Scientist: The target is a DWNN domain-containing protein from Bilateria, possibly just one domain of it: MSCVHYKFSSKLNYDTVTFDGLHISLCDLKRQIMAREKLKAADCDLQITNAQTKEEYTDDNALIPKNSSVIVRRIPIGGVKATSKTYVIVQFCISC

The starting design is an antibody Fv, with its heavy chain (HC) and light chain (LC) each numbered sequentially: VH: EVQLVESGGGLVQPGGSLRLSCAASGFTYSTYRDNWVRQAPGKGLEWVGFIDDRTPISTTEYSTSVKGRFTISRDNSKNTLYLQMNSLRAEDTAVYYCARNIDENYIEFWGQGTLVTVSS VL: DIQMTQSPSSLSASVGDRVTITCRASSSVESVHWYQQKPGKAPKLLIYDTSNLQSGVPSRFSGSGSGTDYTLTISSLQPEDFATYYCQQWDIDPGTFGQGTKLEIK

Backbone model:
Amino acid sequence: MSCVHYKFSSKLNYDTVTFDGLHISLCDLKRQIMAREKLKAADCDLQITNAQTKEEYTDDNALIPKNSSVIVRRIPIGGVKATSKTYVIVQFCISC
Amino acid sequence: EVQLVESGGGLVQPGGSLRLSCAASGFTYSTYRDNWVRQAPGKGLEWVGFIDDRTPISTTEYSTSVKGRFTISRDNSKNTLYLQMNSLRAEDTAVYYCARNIDENYIEFWGQGTLVTVSS
Amino acid sequence: DIQMTQSPSSLSASVGDRVTITCRASSSVESVHWYQQKPGKAPKLLIYDTSNLQSGVPSRFSGSGSGTDYTLTISSLQPEDFATYYCQQWDIDPGTFGQGTKLEIK
């Protein structure tokens, strides 16, 4: 069982995503983090940054090696000006 | 009941070195991150660096203004945070605060500060 | 680094006034924290995560904002509120402070 460590930039503690194999795709990593944190793809995207190199993973098909540590930021998708609920309607889903 | 107390400030010549200490007491939390924040006389707050050794990846981070010259360390047996300052410059003159995050990225606890003056 | 720019840099106000201090981030952040500092004292946390009051902070303080624009509001100034106020982001390392807003007695 392989893992990737993640933390939100607002938090100090890391949490863990587990998977089979030597790598997880960026798309699958985002999907698992969203599920674990109860975030909906309609509400936000995630910016994923390698914790050591500080480089952002941008390709949904990029393979992230096991034992990597990443920093997670929530990104509102699009520049839609929201009233209290309207920007959750704008579709920003990452499709795998 | 919780306390952060800095010591070791003083007058030092440019190019000199100084080590600051911050004694922590009364804390019961297992997850925290320790920072140095400085304030030049009459100026605003400037983050100096942190040590985060309570995570799977132990890290130190420094502001660009001090990177390579300052080193943050901890002695957990003494509950003490250190700031080693080398190659000091006049612009390093400031009150230095130690500061602690608990679980979150905002600073909940501050020490009283210790003054460092870098002058001939 | 994300730069935080506060407005105004200083202001004078009377006891009982309503004041608003703004903080602008150079790029979008998730939240902003606010600190109060009285002369000769260490900063004190007032508001975390944009709008949450720290324990012991009076309800006359409030915070709001999103994206790049954030505000701290004091609804009715009291004598003990004359201080310097700092905003801070820590969405992206390093945590950066605004330059401060000095609130003085008129």
């Amino acid at each position: 069982m392989s893992c990737v460590h993640y933390k939100f930039s607002s938090k100090l503690n890391y949490d863990t995503v587990t998977f089979d194999g030597l790598h997880i795709s960026l798309c699958d990593l985002k999907r698992q983090i969203m599920a674990r944190e109860k975030l909906k793809a309609a509400d936000c995207d995630l910016q994923i940054t390698n914790a050591q190199t500080k480089e952002e993973y941008t390709d949904d098909n990029a393979l992230i090696p096991k034992n990597s540590s990443v920093i997670v930021r929530r990104i509102p998708i699009g520049g839609v000006k929201a009233t209290s609920k309207t920007y959750v309607i704008v579709q920003f889903c990452i499709s795998c | 009941e919780v306390q952060l107390v800095e010591s070791g400030g003083g007058l030092v010549q440019p190019g000199g070195s100084l080590r600051l200490s911050c004694a922590a007491s009364g804390f019961t939390y297992s997850t925290y991150r320790d920072n140095w924040v400085r304030q030049a006389p009459g100026k605003g707050l400037e983050w100096v660096g942190f040590i985060d050794d309570r995570t799977p990846i132990s890290t130190t981070e420094y502001s660009t203004s001090v990177k390579g010259r300052f080193t943050i360390s901890r002695d957990n047996s003494k509950n003490t945070l250190y700031l080693q300052m080398n190659s000091l410059r006049a612009e390093d003159t400031a009150v230095y605060y130690c500061a602690r995050n608990i679980d979150e990225n905002y600073i909940e606890f501050w020490g009283q500060g210790t003054l460092v003056t870098v002058s001939s | 680094d994300i730069q935080m720019t506060q407005s105004p840099s200083s202001l004078s106000a009377s006891v009982g006034d309503r004041v608003t201090i703004t903080c602008r981030a150079s790029s979008s952040v998730e939240s902003v924290h606010w600190y109060q500092q009285k002369p000769g004292k260490a900063p004190k946390l007032l508001i975390y995560d944009t709008s949450n009051l720290q324990s012991g902070v009076p309800s006359r303080f409030s915070g709001s904002g999103s994206g790049t624009d954030y505000t701290l509001t004091i609804s009715s100034l009291q004598p003990e509120d004359f201080a310097t106020y700092y905003c801070q982001q820590w969405d992206i390392d390093p945590g950066t402070f605004g330059q401060g807003t000095k609130l003085e007695i008129k």

How does it sit?

Colleague: The HC follows a target loop. HC Asn105 and Asp103 pair backbones with target Ser10 and Leu12, while HC Glu104 forms a salt bridge with target Lys11. The LC meets a basic strand, where LC Asp91 pairs with target Arg73 and LC Glu30 with target Arg74. These structures and all the rankings are computed predictions, with no measured affinity behind them. This design is our initial reference.

Scientist: What happens with HC Ile57→Leu + LC Asp91→Lys?

Colleague: The mutant ranks worse, with no reliable pose. HC Ile57 rests against target Gln52 and Ser69, and leucine keeps its hydrophobic character. LC Asp91 hydrogen-bonds to target Ser9 besides pairing with Arg73, so lysine would replace attraction with repulsion. That is the likelier problem, though the substitutions are not separated.

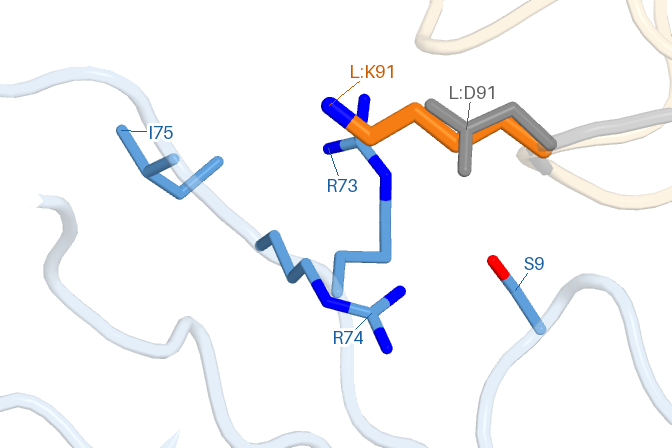
LC Asp91→Lys is overlaid on the reference pose near target Ser9 and Arg73, with the old side chain gray, the new one orange and target residues blue. In every panel, a dashed line is a polar contact in that particular model; the discussion ignores those that don't recur across predictions.

Scientist: And HC Thr31→Tyr + HC Asp52→Ile + LC Glu30→Gln?

Colleague: That ranks far worse, and its placement is uncertain. HC Thr31 hydrogen-bonds to target Asn13, where tyrosine may be too bulky. HC Asp52 only grazes target Leu12. Glutamine at LC 30 lacks the charge for the salt bridge to target Arg74. Any of these could contribute.

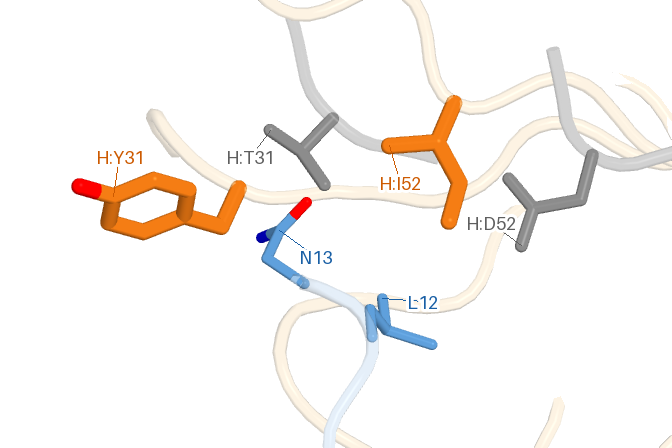
HC Thr31→Tyr + HC Asp52→Ile are shown with target Leu12 and Asn13.

Scientist: How about HC Thr31→Ser + HC Tyr32→Arg + HC Pro56→His?

Colleague: Far worse than the reference, without a dependable pose. Serine keeps the hydroxyl at HC 31, but arginine at HC 32, beside target Leu12, adds positive charge near a lysine-bearing loop. HC Pro56 lies against target Tyr14, and replacing it may cost both that fit and loop rigidity.

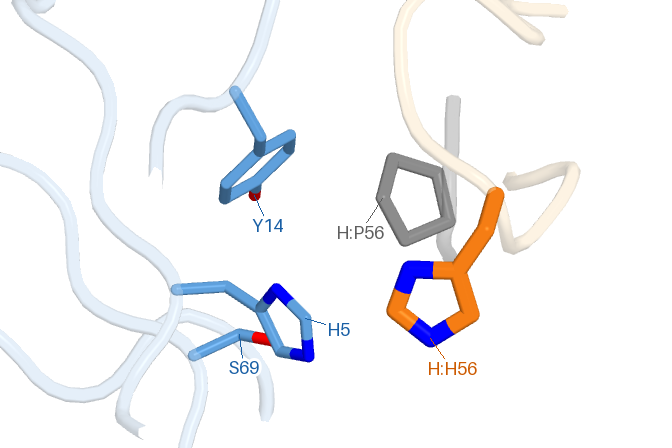
HC Pro56→His is overlaid on the reference pose near target His5, Tyr14 and Ser69.

Scientist: What of HC Thr55→Val + HC Ile57→Arg + LC Asp91→Asn?

Colleague: It ranks worse, and no pose is trustworthy. Valine resembles HC Thr55, which touches target Tyr14, whereas arginine puts a long, charged chain where HC Ile57 packs. Asparagine at LC 91 could still hydrogen-bond but cannot form the salt bridge to target Arg73. Both setbacks involving that position fit a need for its negative charge.

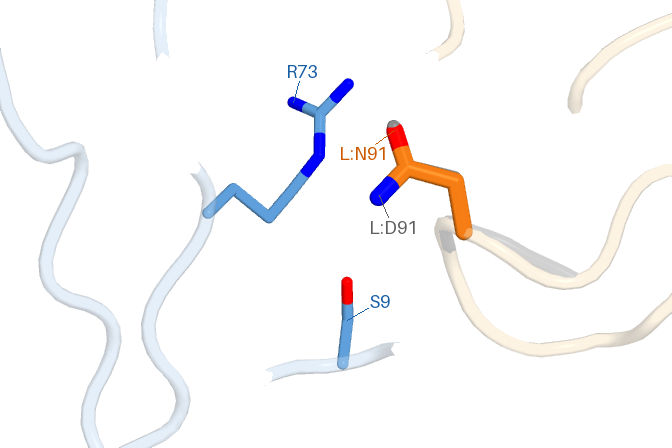
LC Asp91→Asn is overlaid on the reference pose beside target Ser9 and Arg73.

Scientist: Where does HC Tyr32→Asp + HC Asn105→Asp + LC Ile92→Thr land?

Colleague: It ranks far worse, with no convincing placement. HC Asn105 nestles against target Ser10, and aspartate keeps its shape but may be costly to shield from water. Threonine offers less hydrophobic surface than LC Ile92 lays against target Arg73. HC Tyr32 has little target contact, though its ring may support its own loop.

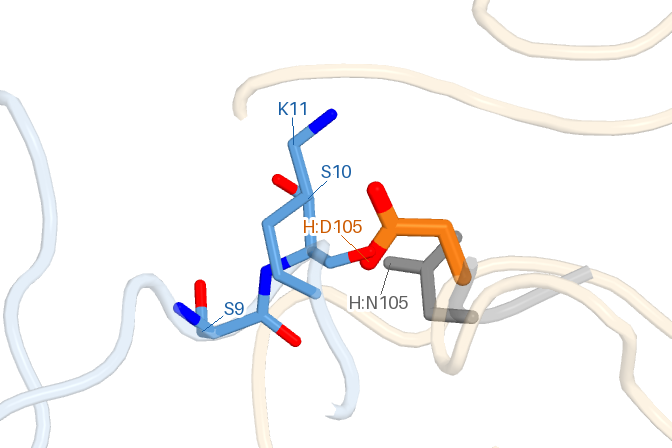
HC Asn105→Asp is overlaid on the reference pose along target Ser9, Ser10 and Lys11.

Scientist: And HC Ile57→Leu + LC Ser28→Tyr?

Colleague: This mutant ranks better and becomes the reference. LC Tyr28 keeps serine's backbone hydrogen bond to target Arg73 and adds packing against Ile75 and Pro76, nonpolar surfaces that suit a ring. LC Glu30 also settles against target Arg74. HC Leu57 only brushes target Tyr14, Ala51 and Gln52, so I infer that tyrosine supplies the gain. Leucine's presence here also strengthens the case against the earlier LC Lys91.

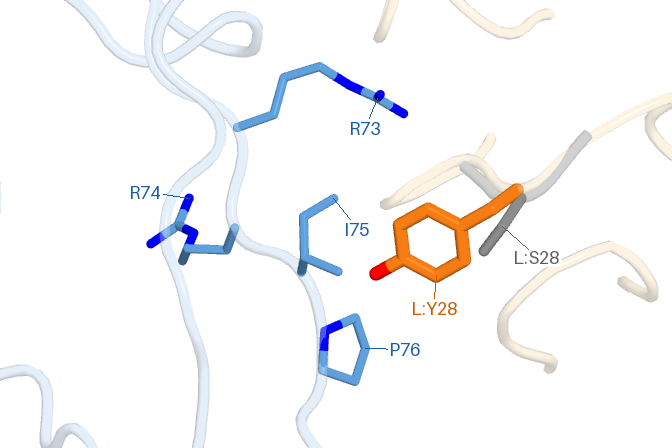
LC Ser28→Tyr is shown with target Arg73, Arg74, Ile75 and Pro76.

Scientist: What does HC Thr31→Ser + HC Tyr32→Phe + HC Thr55→Val do?

Colleague: It ranks better, and all three carry forward. The contacts do not explain why. In the reference, HC Thr31 by now only skims target Asn13, as serine does, while HC 32 and 55 make no lasting target contact before or after. These conservative changes may affect how the binder's own loops sit.

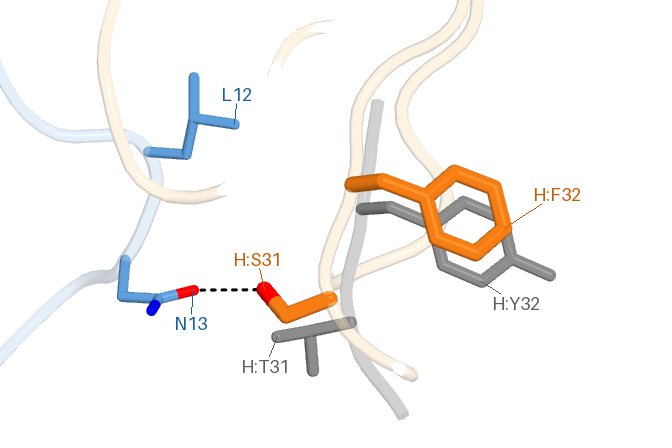
HC Thr31→Ser + HC Tyr32→Phe are shown near target Leu12 and Asn13.

Scientist: Next, HC Phe32→Leu + HC Glu104→Phe + LC Val29→Ser?

Colleague: The ranking is better, making this the new reference. HC Phe104 gives up the salt bridge to target Lys11 but still lies against it, plausibly along the lysine's hydrocarbon stem. HC Leu32 gains a light touch on target Leu12, LC 29 loses one on target Arg73, and HC Arg54 loses a hydrogen bond to target Asn13. The source of the gain is unclear, but that salt bridge appears dispensable here.

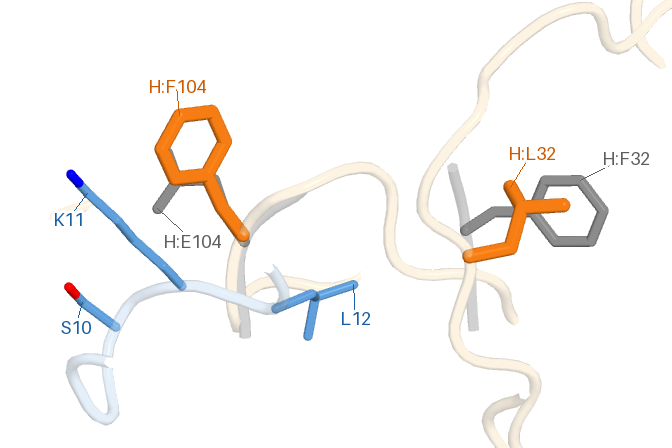
HC Glu104→Phe + HC Phe32→Leu are shown with target Ser10, Lys11 and Leu12.

Scientist: How does HC Arg54→Phe + HC Phe104→Glu + LC Ser29→Val fare?

Colleague: It ranks far worse and has no credible pose. HC Arg54 lies against target Leu12 and hydrogen-bonds to its backbone, though it sits near the like charge of Lys7. Phenylalanine would remove both the bond and the repulsion. The other substitutions restore earlier residues, so I cannot separate HC 54 from the combination.

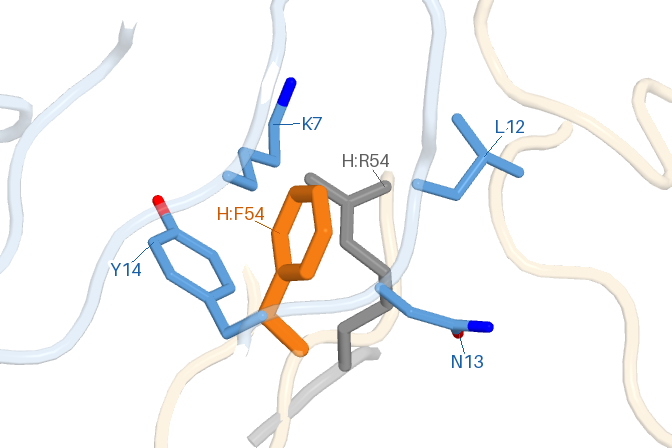
HC Arg54→Phe is overlaid on the reference pose among target Lys7, Leu12, Asn13 and Tyr14.

Scientist: And HC Asn101→Phe + HC Asn105→Leu?

Colleague: This pair ranks far worse, leaving the pose unresolved. HC Asn105 now hydrogen-bonds to the backbone of target Ser9 as well as pairing with Ser10, and leucine has no polar side chain to offer. HC Asn101 just reaches target Leu12, where a ring might crowd the loop.

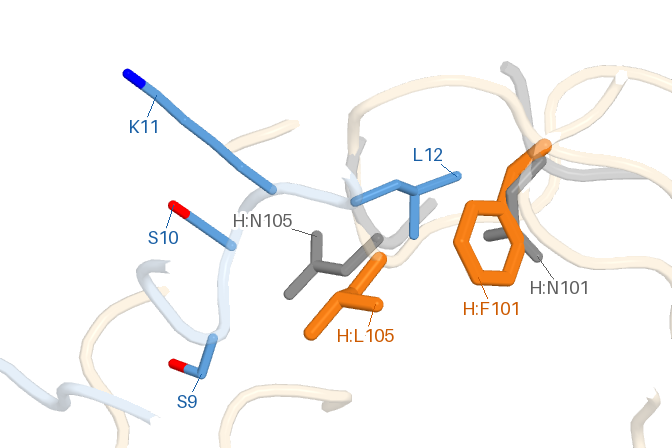
HC Asn105→Leu + HC Asn101→Phe are overlaid on the reference pose along target Ser9 to Leu12.

Scientist: What about HC Arg54→Ser + HC Asn105→Asp + LC Asp91→Phe?

Colleague: Again the ranking is far worse, with no firm placement. Serine is probably too short for HC Arg54's contacts with target Leu12. Aspartate at HC 105 lacks the amide that can donate a hydrogen bond to the target backbone. Phenylalanine at LC 91 forfeits the polar side-chain links to target Ser9 and Arg73. Blame could be shared.

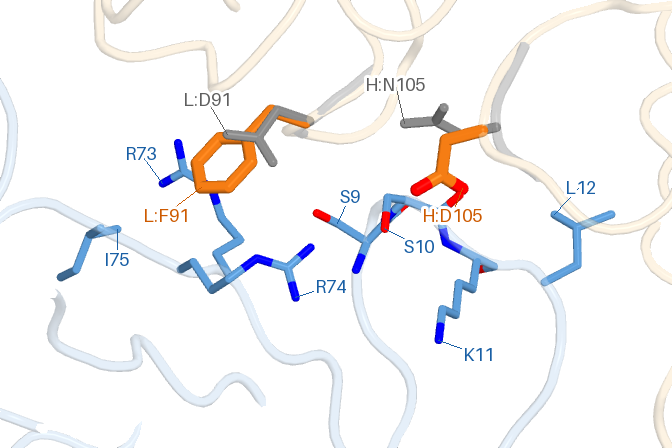
LC Asp91→Phe + HC Asn105→Asp are overlaid on the reference pose near target Ser9 to Leu12 and Arg73 to Ile75.

Scientist: And HC Phe104→His + LC Tyr28→Asp?

Colleague: That mutant ranks far worse. HC His104 still rests on target Lys11. LC Asp28 keeps the backbone bond to target Arg73 but loses tyrosine's packing against Ile75, Pro76 and Val80. That loss is the likelier cause, suggesting that this patch favors a broad ring even with arginines nearby.

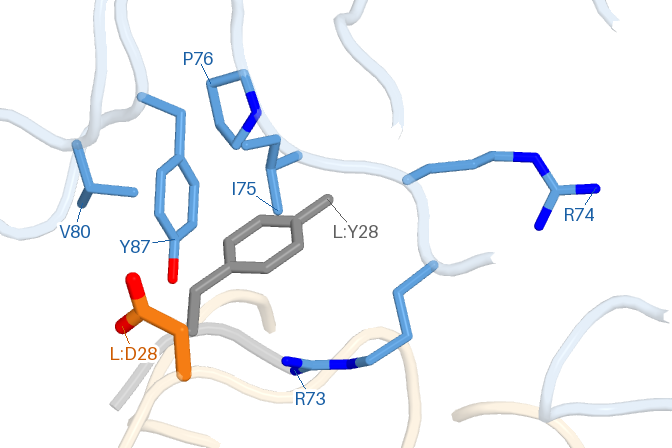
LC Tyr28→Asp is shown with target Arg73 to Pro76, Val80 and Tyr87.

Scientist: What comes of HC Leu32→Phe + HC Arg54→Phe + HC Phe104→Asp?

Colleague: It ranks better and takes over as the reference. HC Phe54 packs against target Leu12 and Asn13, without arginine's like charge near Lys7. HC Asp104 forms a salt bridge with target Lys11, while HC Phe32 makes no sustained target contact. HC Asn101 now meets target Leu12 more fully and HC Asp103 gains a hydrogen bond to Asn13, though LC Glu30 packs less against target Arg74. Phe54 also appears in a far worse mutant, so its value seems to depend on its neighbors.

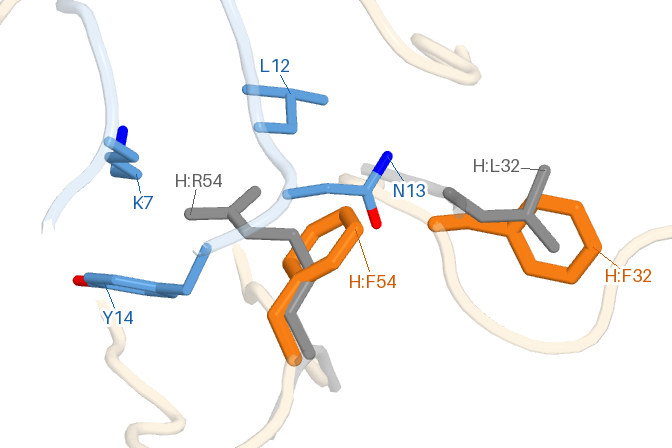
HC Arg54→Phe + HC Leu32→Phe are shown with target Lys7, Leu12, Asn13 and Tyr14.

Scientist: How about HC Phe54→Leu + HC Asn101→Lys + LC Tyr28→Asn?

Colleague: The result ranks far worse, with no pose to rely on. Leucine may cover target Leu12 and Asn13 less well than HC Phe54. Lysine at HC 101 brings positive charge to the same loop. Asparagine at LC 28 lacks the ring that covers target Ile75 and Pro76. None is tested alone.

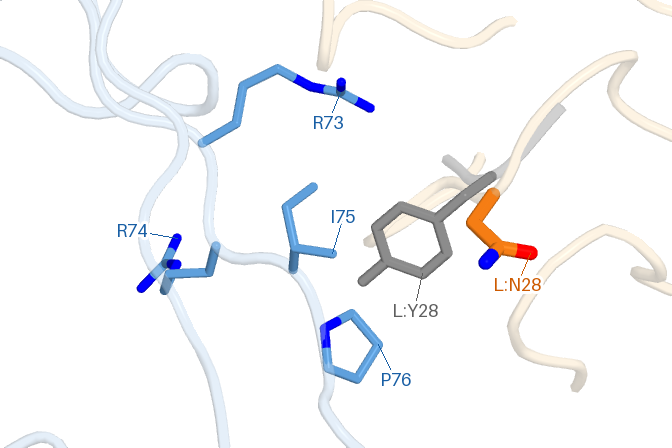
LC Tyr28→Asn is overlaid on the reference pose beside target Arg73 to Pro76.

Scientist: And HC Leu57→Trp + HC Asp103→Asn?

Colleague: It ranks far worse, and its position on the target is uncertain. HC Leu57 now fits against target Ala51 and Gln52, where tryptophan may be too large. Asparagine could keep HC Asp103's backbone pairing with target Leu12, but it removes a negative charge and may alter the hydrogen bond to Asn13.

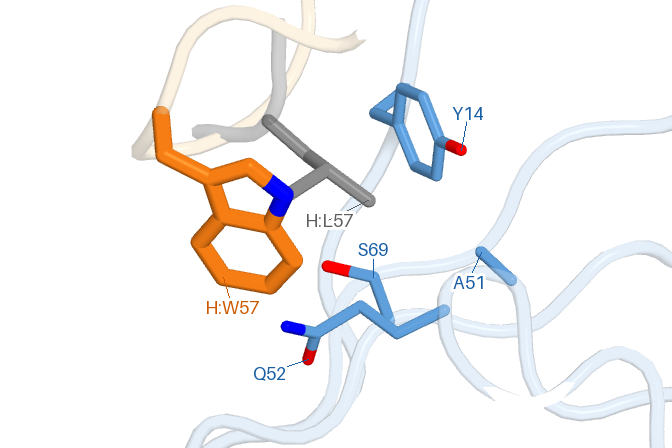
HC Leu57→Trp is shown with target Tyr14, Ala51, Gln52 and Ser69.

Scientist: Which design is best overall?

Colleague: The current reference, which ranks far better than the start, with a moderately confident predicted interface. It carries HC Thr31→Ser + Tyr32→Phe + Arg54→Phe + Thr55→Val + Ile57→Leu + Glu104→Asp, and LC Ser28→Tyr + Val29→Ser.

Its sequence is: VH: EVQLVESGGGLVQPGGSLRLSCAASGFTYSSFRDNWVRQAPGKGLEWVGFIDDFVPLSTTEYSTSVKGRFTISRDNSKNTLYLQMNSLRAEDTAVYYCARNIDDNYIEFWGQGTLVTVSS VL: DIQMTQSPSSLSASVGDRVTITCRASSYSESVHWYQQKPGKAPKLLIYDTSNLQSGVPSRFSGSGSGTDYTLTISSLQPEDFATYYCQQWDIDPGTFGQGTKLEIK

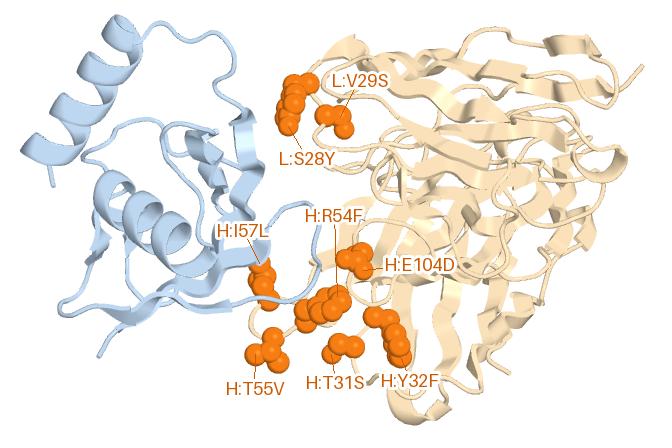
The final complex shows the target in pale blue, the binder in pale orange and the side chains that differ from the start as orange spheres.

Scientist: So what does this target want from a binder?

Colleague: The predictions favor backbone pairing along the target's Ser9 to Asn13 loop through HC Asp103 and Asn105, with Asn101 and, in this setting, Phe54 against target Leu12. Target Lys11 accepts an acid or phenylalanine at HC 104, depending on context. On the basic strand, they favor acids at LC 91 and 30 for target Arg73 and Arg74, LC Ile92 against Arg73, and tyrosine at LC 28 over target Ile75 and Pro76. HC Pro56 and a medium-sized hydrophobic residue at HC 57 suit the edge around target Tyr14, Ala51 and Gln52.

They disfavor losing the acid at LC 91, replacing HC Asn105, shrinking LC Tyr28, and putting bulky or basic residues at HC 57 or 101. These substitutions all come in combination, so each preference remains an inference.